Target, V-set and immunoglobulin domain-containing protein 4: GSTGSRPILEVPESVTGPWRGDVNLPCTYDPLQGYTQVLVRWLVQRGSDPVTIFLRDSSGDHIQQAQYQGRLHVSHRVPGDVSLQLSTLEMDDRSHYTCEVTWQTPDGNQVVRDRITELRVQK

Starting binder, a nanobody: QVQLVESGGGLVQAGGSLRLSCAASGFTVSKALLYWYRQAPGKEREWVAAIFRSGGHTEYADSVKGRFTISRDNAKNTVYLQMNSLKPEDTAVYYCYVIGSNLYWGQGTQVTVSA

Computed backbone of the complex, before any changes:
Amino acid sequence: GSTGSRPILEVPESVTGPWRGDVNLPCTYDPLQGYTQVLVRWLVQRGSDPVTIFLRDSSGDHIQQAQYQGRLHVSHRVPGDVSLQLSTLEMDDRSHYTCEVTWQTPDGNQVVRDRITELRVQK
Amino acid sequence: QVQLVESGGGLVQAGGSLRLSCAASGFTVSKALLYWYRQAPGKEREWVAAIFRSGGHTEYADSVKGRFTISRDNAKNTVYLQMNSLKPEDTAVYYCYVIGSNLYWGQGTQVTVSA
């Protein structure tokens, strides 16, 4: 069950933002001792396939899709907060967004969690 | 409707102490993830301290570690930032911040530390 599988990502089921305005997609976790965040991905559902739009790895932050360049930011240098901020909303931004985080455990293994939020855009 | 109201700021000499309060309404602080941020003149808003949902776990920015303590009082639905050994570089507007279904900020409280 979800309660026994820490770290646990917390996201809202849905968020609504104004057309041409800004919205936040919260994604947080309580840090677990010995677990080090090593990868963050945000993905958007495009038809049947999820598409990576943001990647944070050891080399830095990478916006992976041209349509999000200049409009997308993910919380940085804040423990347990990997929330996505999306500006200048377009109707095509309506979708399901996946927050995915990978941690390294003290014994050298990796743990991956993901959670999904529906983004609605209101004219 | 979520509302956060900071208080307790003021003018203090270097080496002094202040306790900031963040009174919350529209949610219960006992199970919430809350942060303190600050913004110094001409600088970006920066994270200072966090209190997490479980077990009262806390974390601090390196610049304040050992000097600042975040805590909460569930009976008063209030989060505190105890600031000790204050330095002029701690001068800033301090904001409490909560993440729920949306991101919520308080209005801020000014802390000024004179040399």

The site combines loop residues of the target, chiefly Pro26 to Pro31 and Val78 to Asp81, with neighboring strand residues such as Asn24. At the start, the binder's CDR1 reaches Thr28, Val78 and Pro79, its CDR2 gathers around Asp30, and its CDR3 lies over Asn24 and Pro26. Trp47 in the binder's framework also rests on Val78 and Pro79. Numbering is sequential along each chain and follows no antibody scheme. All structures and binding effects here are computed, and none has been measured.

Step 1. What happens when the starting binder takes Y35W in CDR1 and E59D in CDR2?

Prediction: Computed binding goes down sharply, and the pair is dropped. Binder Tyr35 lies against target Val78 and hydrogen-bonds to the backbone of Pro79, which binder Glu59 also touches. Tryptophan lacks the hydroxyl and aspartate has less reach, so either could be responsible. The variant has no reliable pose to examine.

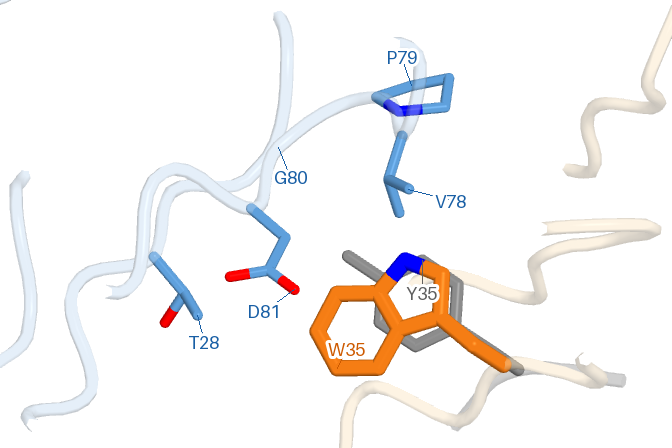
Y35W near target Val78, Pro79 and Gly80, with the old side chain gray, the new one orange and target residues blue. In every panel, a dashed line is a polar contact in that particular model; the description keeps to bonds found in a majority of the models.

Step 2. How does the binder fare with L33M in CDR1 and S54Y in CDR2?

Prediction: It ranks higher and becomes the best design so far. Met33 keeps the leucine's contact with target Thr28 and also reaches Gly80, as a longer, flexible chain can. Tyr54 gives up serine's side-chain hydrogen bond to target Asp30 and lays its ring there instead, keeping the backbone bond. Binder Leu103 also picks up target Gln85. This step cannot divide the credit between the substitutions.

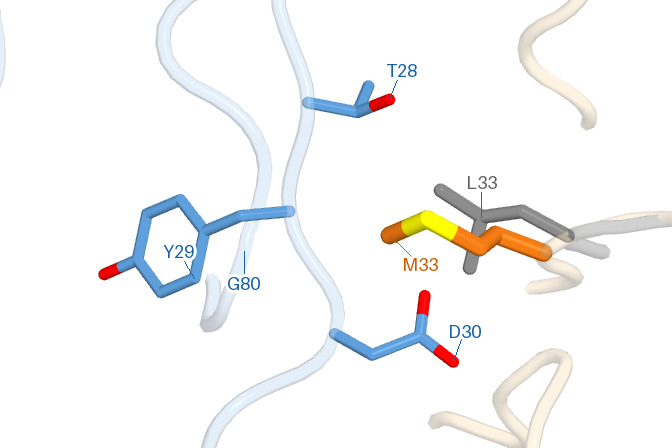
L33M beside target Thr28, Tyr29, Asp30 and Gly80.

Step 3. What follows from R53Y in CDR2 together with G100L in CDR3?

Prediction: Predicted affinity is much lower, with no dependable pose, and neither is kept. Binder Arg53 forms a salt bridge with target Asp30, hydrogen-bonds to Thr28 and touches Glu10. A neutral tyrosine cannot make that salt bridge. Binder Gly100 only grazes target Pro26, but a leucine there might crowd the site or strain the loop.

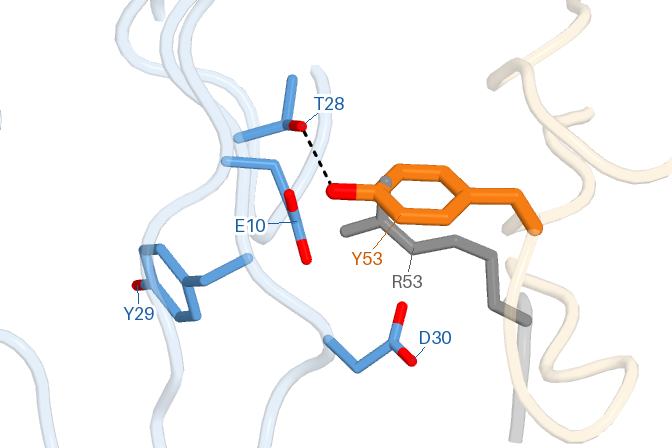
R53Y among target Glu10, Thr28, Tyr29 and Asp30.

Step 4. What does F52P, in CDR2, do by itself?

Prediction: It is expected to hurt badly and is set aside. The ring of binder Phe52 spans target Asp30, Pro31 and Pro79, linking two loops of the site. Proline is far smaller and restricts the backbone, and either property may explain why no convincing complex emerges.

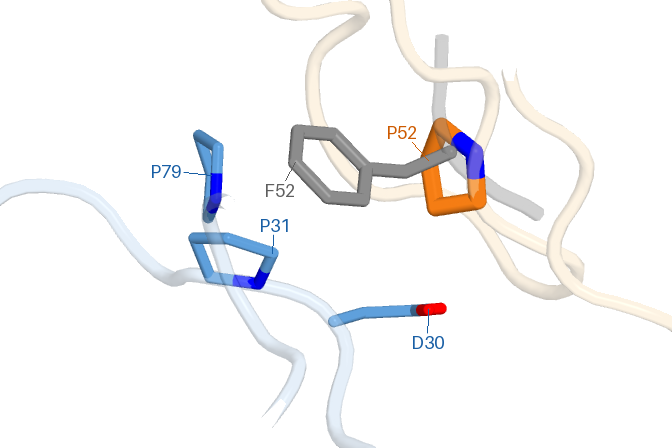
F52P next to target Asp30, Pro31 and Pro79.

Step 5. What is the effect of Y35N in CDR1?

Prediction: The variant ranks far lower, so Tyr35 stays. Asparagine can hydrogen-bond, but it is probably too short to cover target Val78 and reach the Pro79 backbone as tyrosine does. The variant's pose is too uncertain to confirm this.

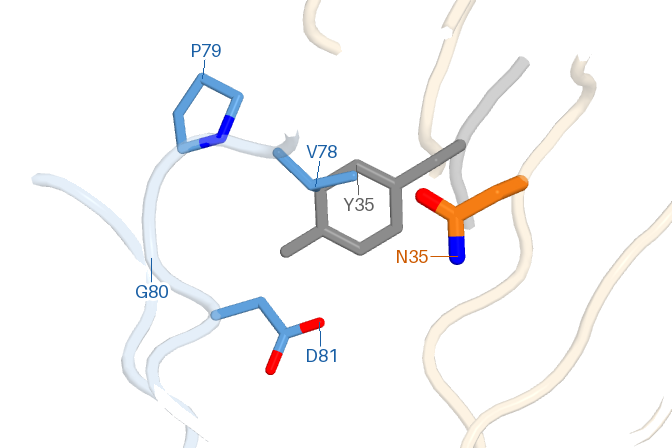
Y35N facing target Val78, Pro79, Gly80 and Asp81.

Step 6. How do M33F in CDR1 and R53Y in CDR2 perform together?

Prediction: The pair is predicted to be very harmful and is discarded. A rigid phenyl ring may not fit where binder Met33 meets target Thr28 and Gly80, and Tyr53 again removes the salt bridge to Asp30. Sharing R53Y with step 3 casts suspicion on that substitution, but neither step isolates it or yields a reliable pose.

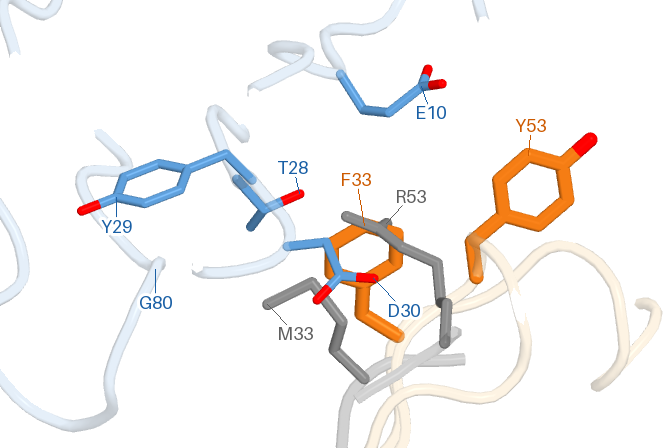
M33F and R53Y with target Glu10, Thr28, Asp30 and Gly80.

Step 7. What comes of combining Y54W in CDR2 with S101L in CDR3?

Prediction: Computed binding goes down a long way, and the best design so far stands. Binder Tyr54 sits against target Asp30, while binder Ser101 just brushes Val15 and Pro26. Both substitutions add hydrophobic bulk and remove a hydroxyl. With no trustworthy pose, their effects cannot be separated here.

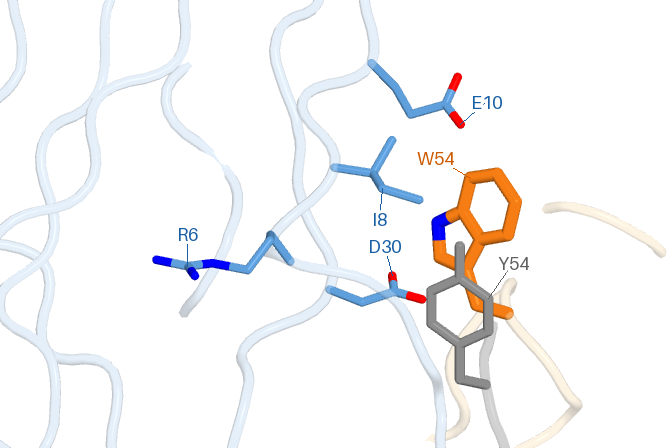
Y54W near target Arg6, Ile8, Glu10 and Asp30.

Step 8. Where do F52Y in CDR2 and I99L in CDR3 leave the binder?

Prediction: It ranks much lower, and both are dropped. Tyr52 adds a hydroxyl to the ring lying on target Asp30, Pro31 and Pro79. Leu99 shifts the branch point of a binder side chain that rests on Pro26, Thr28 and Asp81. That such modest changes leave no credible pose suggests a close fit at one or both positions.

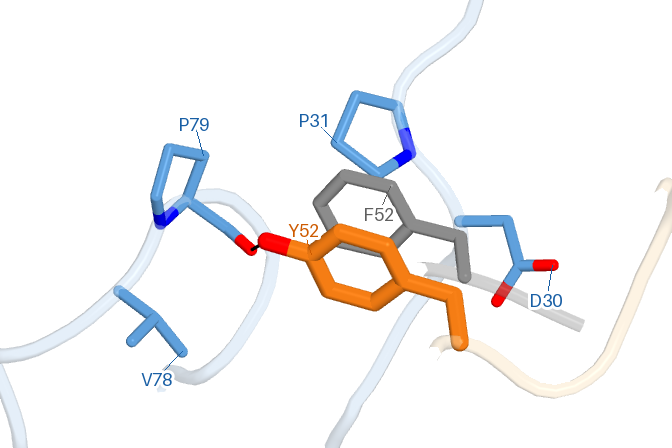
F52Y beside target Asp30, Pro31, Val78 and Pro79.

Step 9. What does S101D in CDR3 do?

Prediction: It is predicted to be helpful and joins the best design so far. Like serine, binder Asp101 only skims target Val15 and Pro26, now with Pro12 as well. These faint contacts do not explain the gain. A carboxylate may suit an exposed position or favor a useful loop shape.

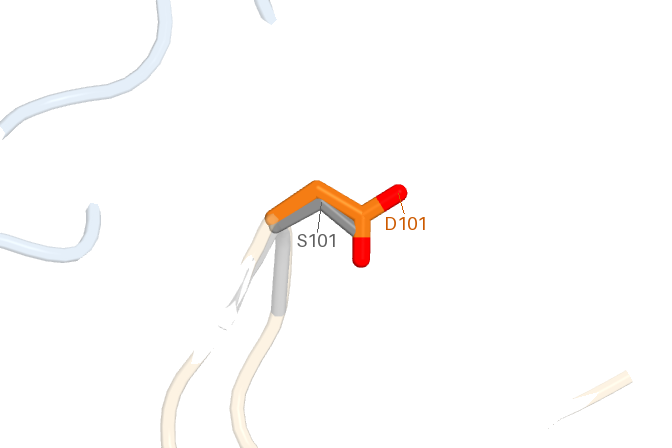
S101D, with no target residue close enough to be drawn.

Step 10. With Asp101 in place, how does Y54W fare alone?

Prediction: Predicted affinity is far lower, and Tyr54 is retained. In the best design so far, binder Tyr54 also hydrogen-bonds to target Glu10. Tryptophan keeps the packing and backbone bond at Asp30 and adds contact with Ile8, but loses the bond to Glu10. The extra hydrophobic surface apparently does not make up for the missing hydroxyl or the bulkier ring.

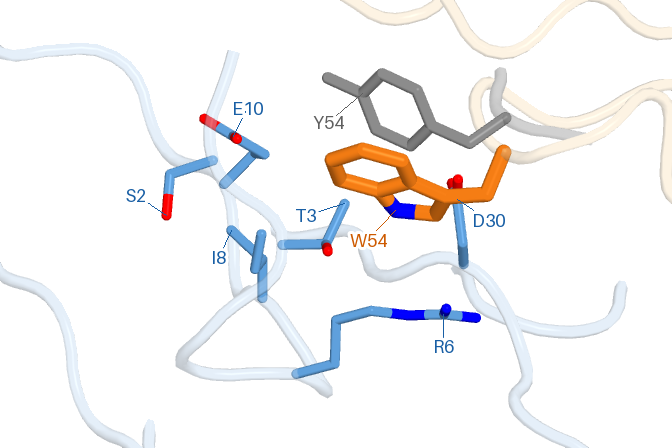
Y54W with target Arg6, Ile8, Glu10 and Asp30.

Step 11. What does F52P do in the design carrying Asp101?

Prediction: Computed binding again goes down steeply, so Phe52 stays. This time there is a pose to read: binder Pro52 still touches target Asp30 but reaches neither Pro31 nor Pro79. Aromatic rings pack well against prolines, and losing that packing is a likely cause.

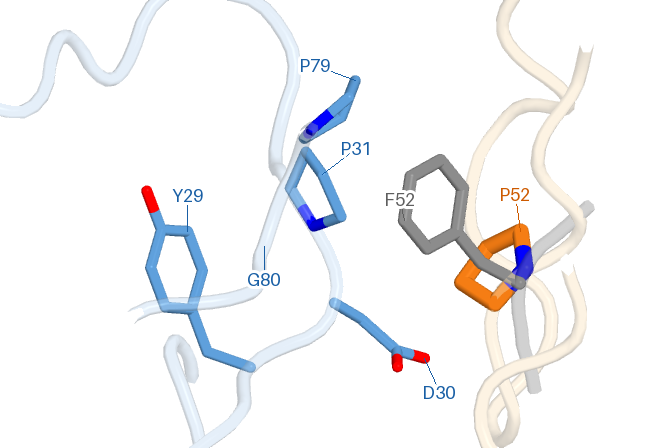
F52P among target Tyr29, Asp30, Pro31, Pro79 and Gly80.

Step 12. How does the binder respond to H57S in CDR2?

Prediction: The substitution is predicted to be harmless, but it brings no clear gain and is not carried forward. Binder His57 has only a glancing contact with target Pro31, and serine makes no lasting contact at all. The position seems to contribute little.

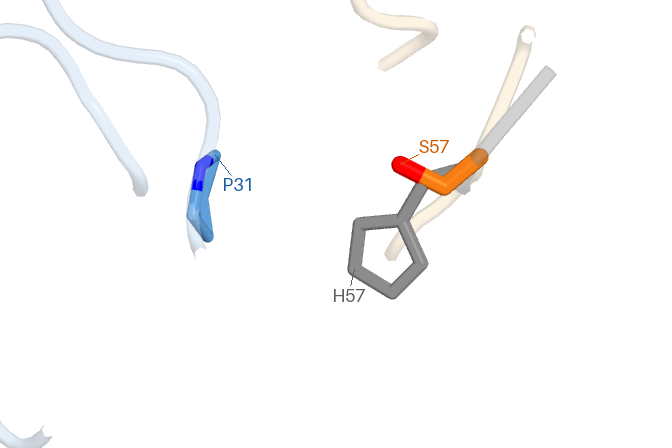
H57S near target Pro31.

Step 13. What is the result of D101I in CDR3?

Prediction: It is expected to hurt a great deal, and Asp101 remains. Binder Ile101 packs against target Val15, which aspartate only skims, but binder Leu103 loses Gln85. A branched hydrophobic residue may shift the loop at its neighbors' expense. The poor showing of the pair containing S101L is consistent with this.

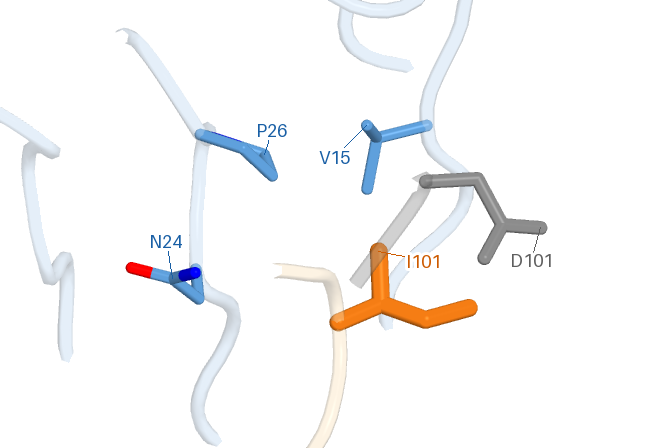
D101I near target Val15, Asn24 and Pro26, with the old binder laid onto the new pose.

Step 14. What happens with M33L, which restores the starting residue in CDR1?

Prediction: The design ranks far lower, so methionine is kept. Binder Leu33 holds on to target Thr28 but falls short of Gly80. This isolates one of the substitutions from step 2: Met33 matters in its own right in this design, probably because its unbranched chain touches both target loops.

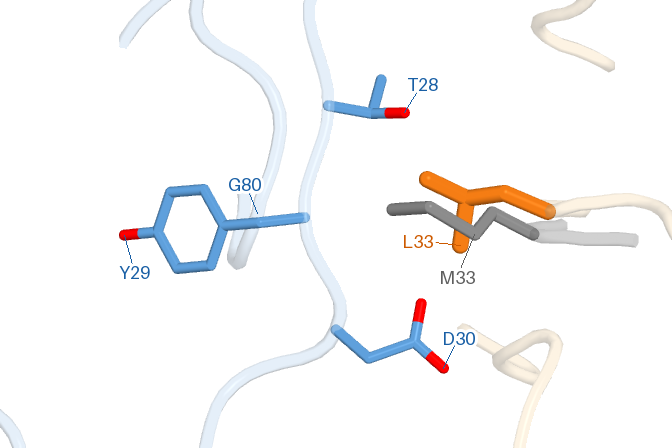
M33L beside target Thr28, Tyr29, Asp30 and Gly80.

Step 15. What does N102D in CDR3 bring?

Prediction: Computed binding goes up, making this the best design so far. Binder residue 102 hydrogen-bonds to target Asn24 both before and after, while binder Arg53 loses its contact with Glu10. The contacts alone do not account for the gain, though a charged carboxylate may accept the hydrogen bond more strongly than an amide does.

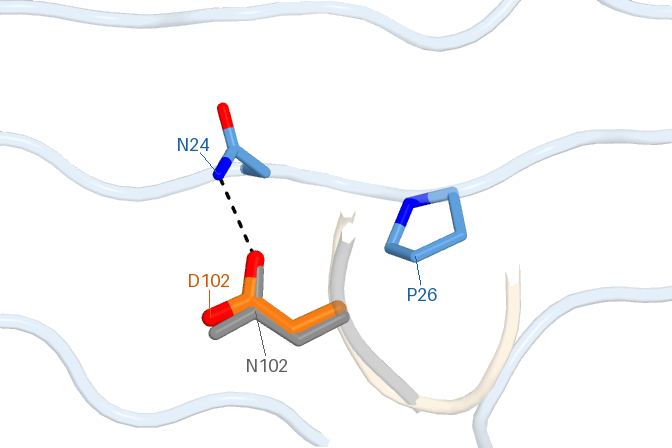
N102D next to target Asn24 and Pro26.

Step 16. What is the outcome of R53H in CDR2 with L103Q in CDR3?

Prediction: Predicted affinity is much lower, no reliable pose is found, and the pair is dropped. Histidine is shorter than arginine and mostly neutral, so it is unlikely to keep the salt bridge to target Asp30. Glutamine puts a polar amide where binder Leu103 covers target Asn24, Pro26, Ser83 and Gln85. Either loss could be enough.

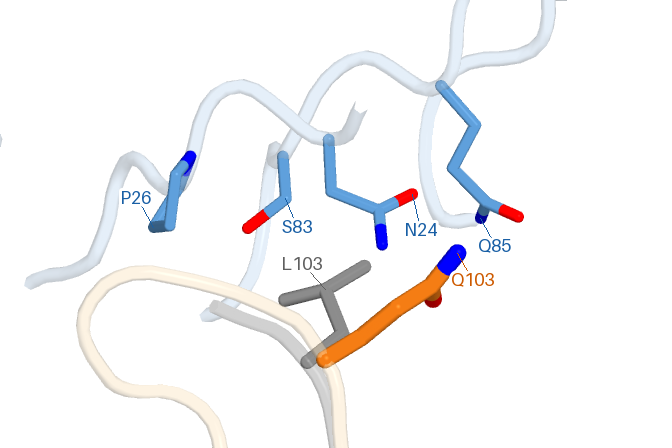
L103Q with target Asn24, Pro26, Ser83 and Gln85, the variant laid onto the earlier design's pose.

Step 17. How does D101P in CDR3 compare?

Prediction: It ranks lower and is not kept. Binder Pro101 rests on target Val15 and gains a backbone-to-backbone hydrogen bond with Asn24. Elsewhere, binder Arg53, Glu59 and Ile99 pick up target Glu10, Pro31 and Pro26, respectively. However, binder Tyr97 and Asp102 lose their hydrogen bonds to Asp81 and Asn24, and Leu103 leaves Pro26. As with isoleucine, closer contact with Val15 seems to cost more elsewhere in CDR3 than it returns.

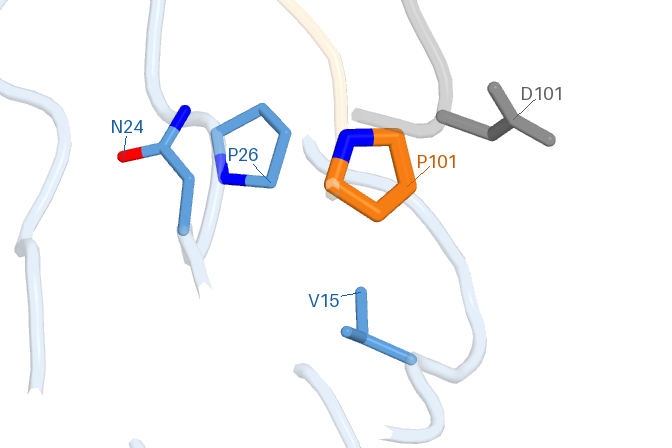
D101P near target Val15, Asn24 and Pro26, with the old binder laid onto the new pose.

The best design overall comes from step 15 and carries L33M, S54Y, S101D and N102D. It ranks far higher than the starting binder, and its interface is predicted with confidence.

Final binder: QVQLVESGGGLVQAGGSLRLSCAASGFTVSKAMLYWYRQAPGKEREWVAAIFRYGGHTEYADSVKGRFTISRDNAKNTVYLQMNSLKPEDTAVYYCYVIGDDLYWGQGTQVTVSA

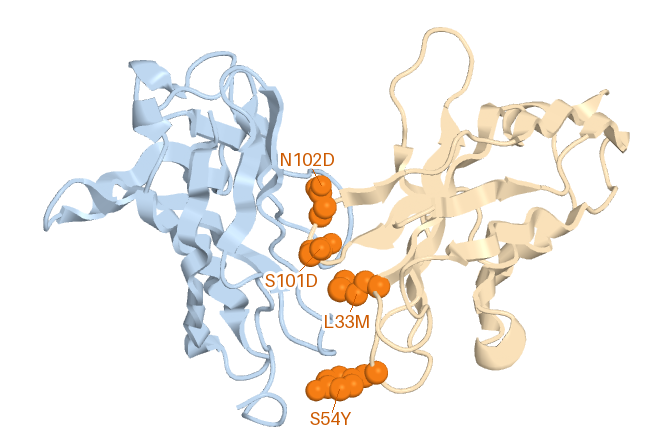
The whole final complex, with the target pale blue, the binder pale orange and the side chains that differ from the start shown as orange spheres.

For this target, the predictions favor a binder that ties the loop around Asp30 to the loop around Pro79. Binder position 33 prefers flexible methionine, which reaches target Thr28, Tyr29 and Gly80, and position 52 suits a phenylalanine across Pro31 and Pro79. Tyr35 supplies a ring for target Val78 and a hydroxyl for the Pro79 backbone, supported by the binder's Tyr37, Trp47 and Glu59. Target Asp30 is met by a positive arginine at 53 and a tyrosine at 54, although Arg53 is only ever replaced alongside another substitution.

In CDR3, the predictions favor aspartate at 101 and at 102, the latter bonding to target Asn24. The modelled interface also uses aliphatic side chains at 99 and 103, over Thr28 and Pro26 respectively, and a hydrogen bond from Tyr97 to Asp81. Position 57 tolerates serine. The choices to avoid are leucine at 33, asparagine at 35, proline at 52, tryptophan at 54, and isoleucine or proline at 101, where packing on target Val15 comes with lost contacts elsewhere in the loop.